Our target was a CENP-V/GFA domain-containing protein from Alphaproteobacteria, and the surface to picture is a stretch of β-strands bordered by loops and a helix near the C-terminus, with aromatic side chains scattered among polar and acidic ones. A 63-residue minibinder covered it, mainly with its first helix and the loop leading into it.

Here is the target: MSKTMIGHCLCGAVTVELVGAKAELEICQCTMCRRWGGAFYAALAGDSFTLGGEEAVTAYASSDWGERAFCSKCGTNIWWRFKPTGNRSFSAGLFDEAEQLGIEKEIFVDEAADWCRLQGDHPRQTGEEVIAEAKAAGFTFD

And here is the starting binder: GLRIGEDDAEALAMFFMLFRDLTAEQVEKLAPGASEETKRRLRKALKDGKISVKEFAKIMKNN

Folding the sequences together gives this model.
């Protein structure tokens, strides 16, 4: 059964209503996500969403395909967006209801800080394994 | 197939991890230069308005 979750930034200026929220978190340990989030990015996606306080959101094109957004008033990270399709995921920390969710998958574990070992039996992939999986699915790299 | 710069491998990885389906609009954004045969196959696969990322990649591999 899918769920609607309501989340907010630290100061409350930005809110997110996430409809059809997935039941598990996805973790990215890459260096970009670590620099952005302080340790890693814990992502929650859903079927659709509604933003409140959009005027307080600042977006930054962190790469050709990735965009990252935060609250301009308090600095809370809000979403990561895949630019080619427009898909967005949201920082799990925005949602109190996400506190009890488990981890579905963790990627770029070879880039994780030595002090940052997450518990659980979920699948873990290195960056090399993720790239190999993408190549097997038909994507090509320059 | 899709061409990816090294700096965007992380973005693609997050996309595959986080999202499993594409809408017709998203398919068009990812494959603007696909052959007419490939576009026809993608339209057929989009019968419920969505195509899985895995099926999209399979069709694009034969473009």
């Amino acid at each position: 059964m899918s769920k609607t979750m309501i989340g907010h930034c630290l100061c409350g200026a930005v809110t997110v209503e996430l409809v059809g929220a997935k039941a598990e978190l996805e973790i990215c340990q890459c260096t970009m996500c670590r620099r952005w989030g302080g340790a890693f990015y814990a992502a929650l996606a859903g079927d659709s969403f509604t933003l409140g306080g959009e005027e307080a959101v600042t977006a930054y094109a962190s790469s050709d395909w990735g965009e990252r957004a935060f609250c301009s008033k308090c600095g809370t990270n809000i979403w990561w967006r895949f630019k080619p399709t427009g898909n967005r995921s949201f920082s799990a920390g925005l949602f109190d209801e996400a506190e009890q969710l488990g981890i579905e998958k963790e990627i770029f574990v070879d880039e994780a800080a030595d002090w940052c070992r997450l518990q659980g039996d979920h699948p873990r992939q290195t960056g090399e394994e993720v790239i190999a999986e993408a190549k097997a699915a038909g994507f090509t790299f320059d | 197939g899709l061409r990816i710069g090294e700096d965007d491998a992380e973005a693609l990885a997050m996309f595959f991890m986080l999202f499993r389906d594409l809408t017709a609009e998203q398919v068009e954004k990812l494959a603007p230069g696909a052959s007419e045969e490939t576009k026809r196959r993608l339209r057929k696969a989009l019968k419920d308005g969505k195509i899985s990322v895995k099926e999209f990649a399979k069709i694009m591999k034969n473009n």

All structures and effects on binding were computed rather than measured, with a model scoring each interface. Each mutant was made from the best design so far, which I'll call the reference, and compared with it.

## Mutant 1: positions 4, 5 and 10

The first mutant, p.Ile4Val/p.Gly5Ser/p.Glu10Ala, left predicted affinity about where it was. In the binder's opening loop, valine kept isoleucine's contacts with target Trp65 and Phe141 and added Phe139, while serine, like glycine, hardly reached the target. In helix 1, alanine still touched target Phe108, but lost Cys30 and removed a negative charge from beside target Glu111. Some packing by binder Ala9 and Leu12 also disappeared. Gains and losses may have cancelled, and the starting design remained the reference.

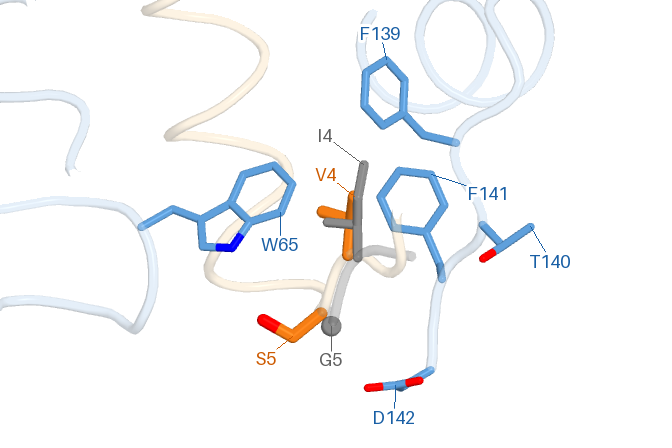
The p.Ile4Val/p.Gly5Ser edits near target Trp65 and Phe139 to Asp142, with old side chains in gray, new ones in orange and target residues in blue. In every panel, a dashed line is a polar contact in that particular model; only those that persist from model to model count as bonds in the text.

## Mutant 2: position 2

With p.Leu2Phe, the design was again level with the reference by the score. In the opening loop, leucine had rested against target Phe139 and made backbone hydrogen bonds with target Thr140. Phenylalanine reached both Phe139 and Trp65, but those bonds were gone, as was the contact between binder Ala57 and target Ala137. The added aromatic packing apparently brought no net benefit.

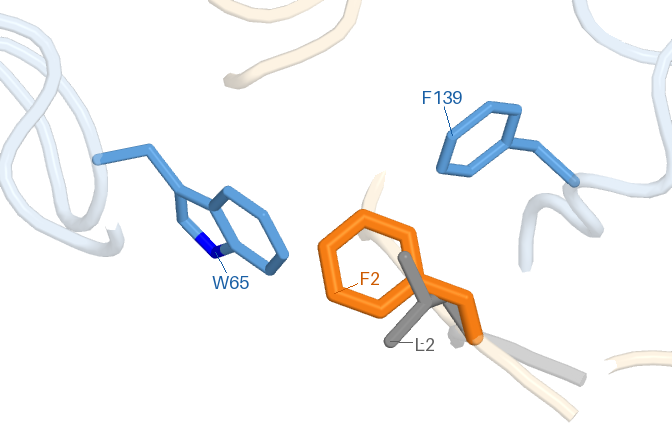
The p.Leu2Phe edit beside target Trp65 and Phe139.

## Mutant 3: positions 17, 26 and 61

Next came p.Met17Ser/p.Gln26Tyr/p.Lys61Gln, which was predicted to diminish binding. Binder Met17, in helix 1, had lain across target Glu26, Ile27 and Ile107. Binder Gln26, in helix 2, had hydrogen-bonded to target Thr85 and Asn87, and Lys61, in helix 4, had touched target Gly138. The model could not place this mutant reliably. Losing methionine's reach or glutamine's amide could each have mattered, but I can't separate the three edits.

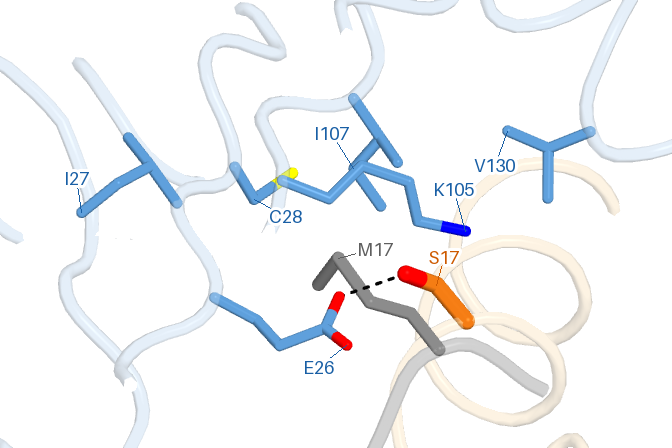
The p.Met17Ser edit, with target Glu26, Ile27, Lys105 and Ile107.

## Mutant 4: position 11

For p.Ala11Leu, predicted affinity fell. This alanine in helix 1 had tucked its methyl group against target Trp65 and Phe82. No dependable binding arrangement emerged for leucine, so my reading is an inference: there was probably too little room by those rings for a larger side chain, however hydrophobic.

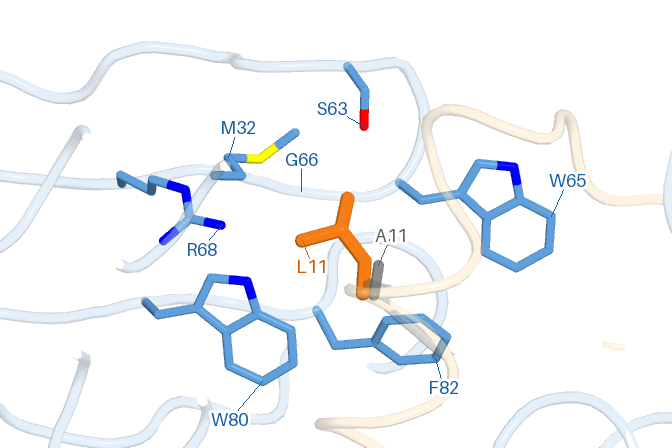
The p.Ala11Leu edit among target Met32, Trp65, Trp80 and Phe82.

## Mutant 5: position 15

The p.Phe15Asn mutant was inferior by the score. One turn further along helix 1, phenylalanine had covered target Phe82, Thr85 and Asn87. The mutant's position on the target was uncertain, but a small polar amide would be a poor substitute for a broad ring lying against another aromatic residue.

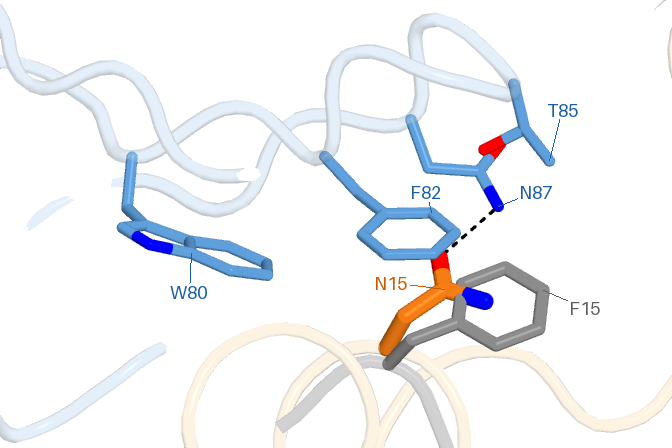
The p.Phe15Asn edit, with target Trp80, Phe82, Thr85 and Asn87.

## Mutant 6: position 13

The edit p.Ala13Gln was predicted to diminish binding. Alanine had sat where helix 1 met target Phe108 and Val130. The model offered no trustworthy contacts for glutamine. A longer, polar side chain plausibly crowded this hydrophobic spot and kept the helix from settling.

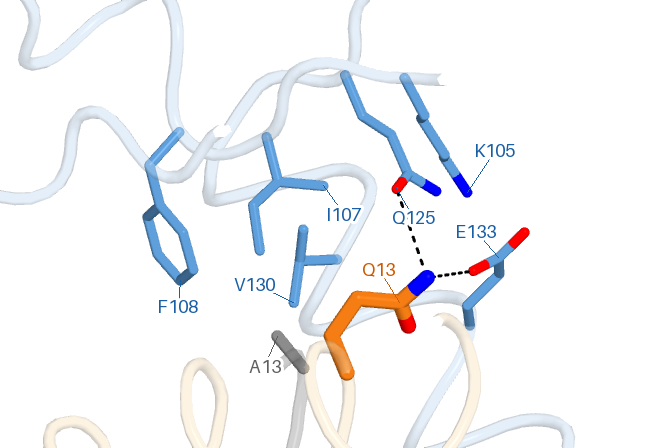
The p.Ala13Gln edit near target Ile107, Phe108 and Val130.

## Mutant 7: positions 3, 7 and 10

Combining p.Arg3Met/p.Asp7Asn/p.Glu10Tyr made no clear difference to predicted binding. In the opening loop, methionine gave up arginine's salt bridge to target Asp142. In helix 1, asparagine only grazed target Ser63, as aspartate had. Tyrosine kept the contacts with target Cys30 and Phe108 and hydrogen-bonded to Glu111, where two acids had previously been close. That may have offset the lost salt bridge, or neither may have counted for much.

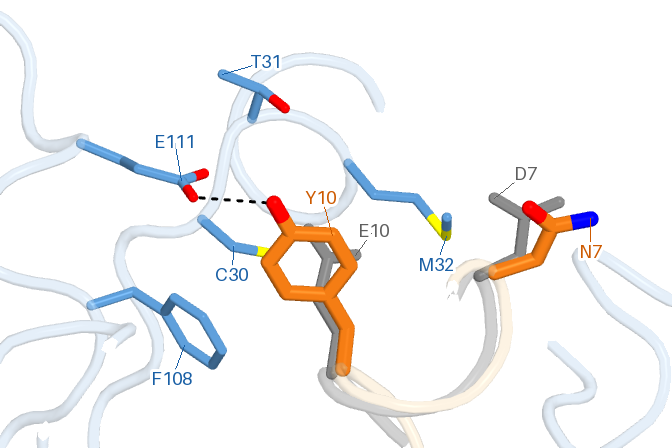
The p.Asp7Asn/p.Glu10Tyr edits, with target Cys30, Met32, Phe108 and Glu111.

## Mutant 8: position 4

On its own, p.Ile4Val left predicted affinity essentially unchanged. Valine preserved the packing against target Trp65 and Phe141, picked up Phe139, and kept the main-chain hydrogen bonds to target Thr140 and Asp142. Either β-branched hydrophobic residue seemed to serve, which makes sense where much of the interaction runs through the backbone.

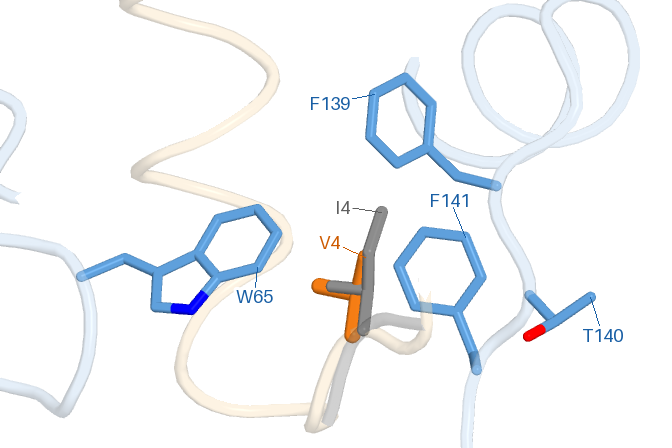
The p.Ile4Val edit beside target Trp65, Phe139, Thr140 and Phe141.

## Mutant 9: position 10

And p.Glu10Tyr alone? It roughly matched the reference by the score. Tyrosine retained glutamate's contacts with target Cys30 and Phe108, and both touched and hydrogen-bonded to Glu111. Binder Asp7 and Leu12 gained contacts with target Met32 and Ala134, respectively, but binder Leu2 let go of target Phe139 and Thr140. Removing an apparent charge conflict therefore gave no overall gain, and the reference was still the starting design.

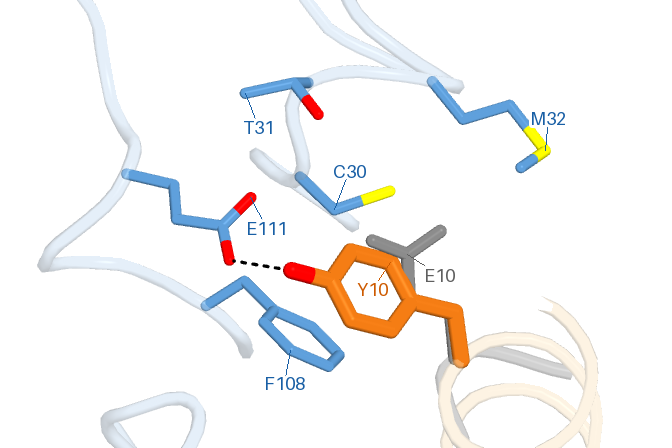
The p.Glu10Tyr edit near target Cys30, Phe108 and Glu111.

## Mutant 10: positions 3, 14 and 57

With p.Arg3His/p.Met14Leu/p.Ala57Gly, predicted affinity rose, and all three edits entered the reference. In the opening loop, histidine made a hydrogen bond to target Asp142 in place of the salt bridge. In helix 1, methionine had touched target Cys28, Cys33, Tyr41 and Trp80, whereas leucine kept only Cys28 and Trp80. In helix 4, glycine largely gave up alanine's packing against target Ala137 and Phe139.

These thinner contacts don't explain the gain. Leucine has less flexibility to lose on binding than methionine, and glycine might have let helix 4 settle differently, but no edit was tested alone, so none can take the credit.

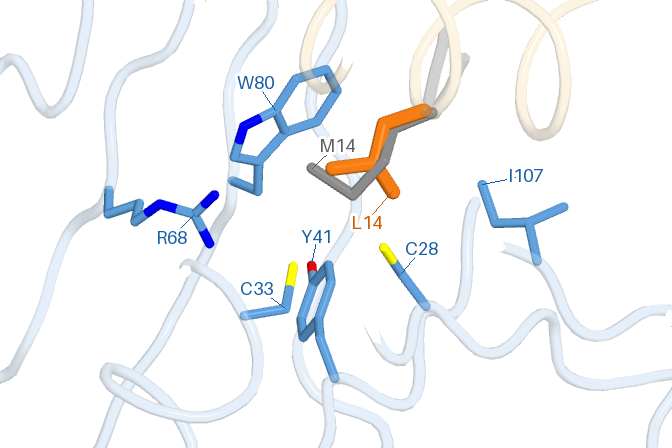
The p.Met14Leu edit among target Cys28, Cys33, Tyr41 and Trp80.

## Mutant 11: positions 2, 13 and 29

Built on that reference, p.Leu2Phe/p.Ala13Met/p.Lys29Thr was far inferior by the score. Beforehand, binder Leu2 had touched target Trp65, binder Ala13 had met target Phe108 and Val130, and Lys29 in helix 2 had only brushed target Pro84. The mutant could not be positioned with confidence. I suspect the methionine, since glutamine there had also hurt and p.Leu2Phe had been neutral in the starting design. That would make size the problem at position 13, although this combination didn't prove it.

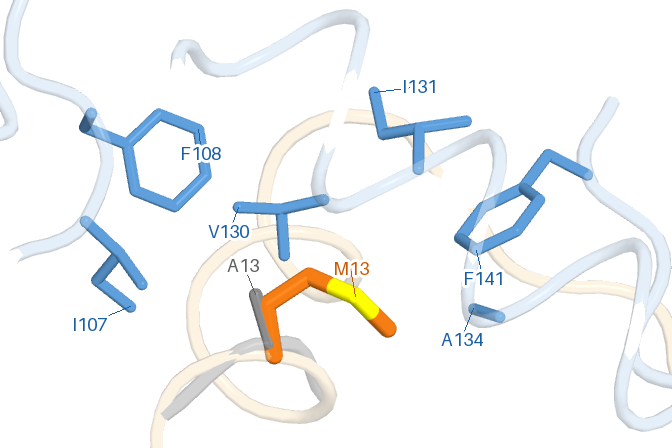
The p.Ala13Met edit, with target Phe108, Val130, Ile131 and Ala134.

## Mutant 12: positions 2, 7 and 15

The set p.Leu2Val/p.Asp7Glu/p.Phe15Tyr was predicted to diminish binding sharply. It shortened the loop residue lying on target Trp65, lengthened an acid at the fringe near target Ser63, and added a hydroxyl to the ring covering target Phe82, Thr85 and Asn87. No reliable complex was available to show the new contacts. Burying a hydroxyl without a partner is costly, and a dislike of polarity at binder position 15 would also fit the asparagine result, but the other edits may have contributed.

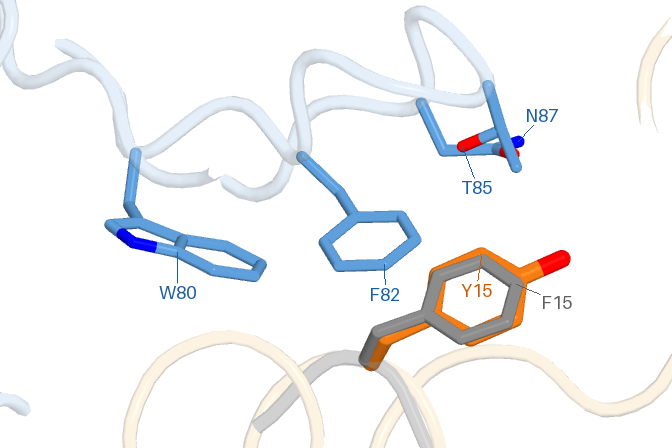
The p.Phe15Tyr edit beside target Trp80, Phe82, Thr85 and Asn87.

## Mutant 13: position 12

The single edit p.Leu12Phe was predicted to boost binding greatly, and it was carried forward. From helix 1, leucine had contacted target Trp65, Ala134, Phe139 and Phe141. Phenylalanine kept them all and also reached target Phe82. A larger, flat ring probably filled this aromatic hollow more completely.

The surroundings shifted too. Binder His3 and Ile4 gained packing against target Thr140 and Phe139, respectively, and binder Lys54 formed a salt bridge with target Glu133. Meanwhile, binder Asp8 lost its hydrogen bond to target Ser63 and its packing against Asp64, and binder Ala9 parted from target Ile131.

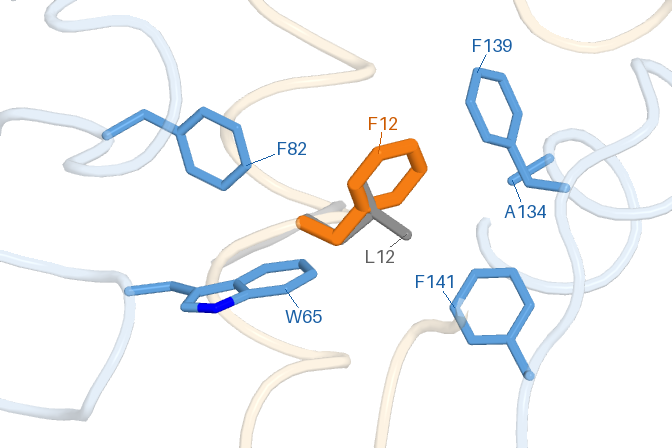
The p.Leu12Phe edit among target Trp65, Phe82, Ala134, Phe139 and Phe141.

## Mutant 14: position 16

After p.Phe16Met, predicted affinity fell steeply. In the new reference, this helix 1 phenylalanine had spanned Glu133, Ala134 and Ala137 on the target's helix, whereas methionine touched only Ala134. Small alanines leave a shallow surface that a rigid ring likely covered better than a slender chain could. New hydrogen bonds from binder Leu2 and His3 to target Thr140 did not compensate.

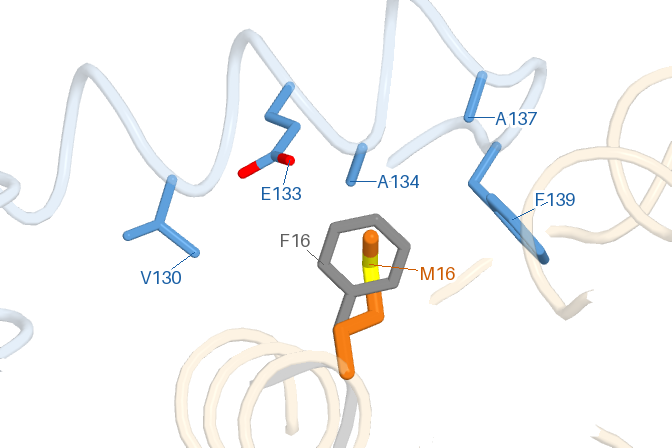
The p.Phe16Met edit near target Glu133, Ala134 and Ala137.

## Mutant 15: positions 10, 16 and 26

By the score, p.Glu10Arg/p.Phe16Met/p.Gln26Glu was greatly inferior to the reference. Arginine formed a salt bridge with target Glu111 and stayed on Phe108, but lost Cys30. Methionine again reached only target Ala134. In helix 2, glutamate kept the hydrogen bond to target Asn87 but lost the one to the backbone of Thr85, presumably because it lacked glutamine's donor group. Since p.Phe16Met alone had caused a large drop, the effects of the other two edits remained unclear.

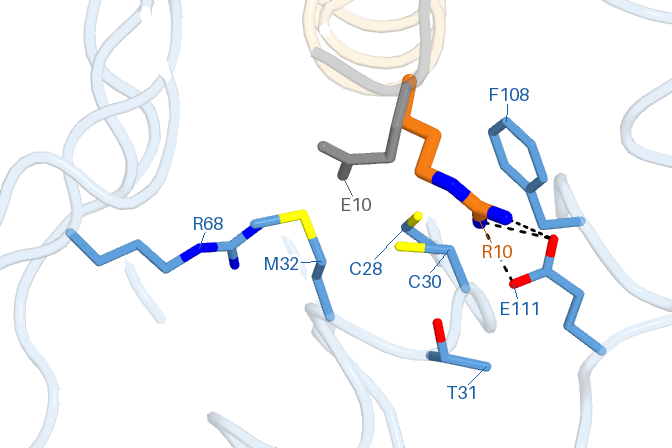
The p.Glu10Arg edit, with target Cys30, Phe108 and Glu111.

## Mutant 16: position 10

With p.Glu10Trp, predicted affinity fell a long way. Tryptophan kept glutamate's contacts with target Cys30 and Phe108 and added a hydrogen bond to Glu111, while binder Phe19 gained target Ser89. Those contacts don't account for the loss. Tyrosine had been tolerated here in the starting design, so perhaps the bulkier indole was harder to accommodate, or this reference left less room to adjust.

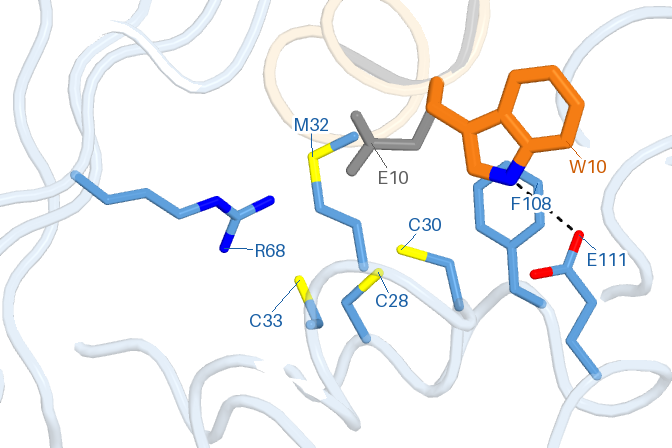
The p.Glu10Trp edit near target Cys30, Met32, Phe108 and Glu111.

## What the predictions favored

The best design was mutant 13, carrying p.Arg3His/p.Leu12Phe/p.Met14Leu/p.Ala57Gly. It was far superior to the starting binder by the score, and its interface was modelled with confidence.

Its sequence was: GLHIGEDDAEAFALFFMLFRDLTAEQVEKLAPGASEETKRRLRKALKDGKISVKEFGKIMKNN

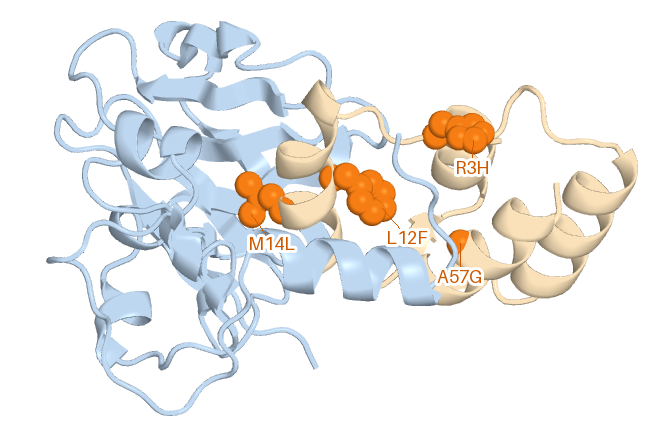
The whole final complex, with the target in pale blue, the binder in pale orange and side chains that differ from the start as orange spheres.

So what did this target want? The predictions favored a hydrophobic face on helix 1, with large and small side chains in particular places. They favored phenylalanine at binder position 12, in the hollow around target Trp65, Phe82, Phe139 and Phe141; at position 15, against target Phe82, Thr85 and Asn87; and at position 16, along the target's helix at Ala134. Beside those rings, they favored alanine at binder positions 11 and 13. Leucine at position 14, against target Trp80, was supported only together with binder His3 and Gly57.

Around that core, isoleucine or valine at binder position 4 maintained the backbone pairing with the target's tail. Binder Met17 and Gln26 seemed worth keeping for their packing and hydrogen bonds, though neither was tested alone. Adding a polar link from position 10 to target Glu111 never produced a superior design.

The predictions argued against enlarging the two alanines, making position 15 more polar, trading the ring at position 16 for a flexible chain, or putting tryptophan at position 10.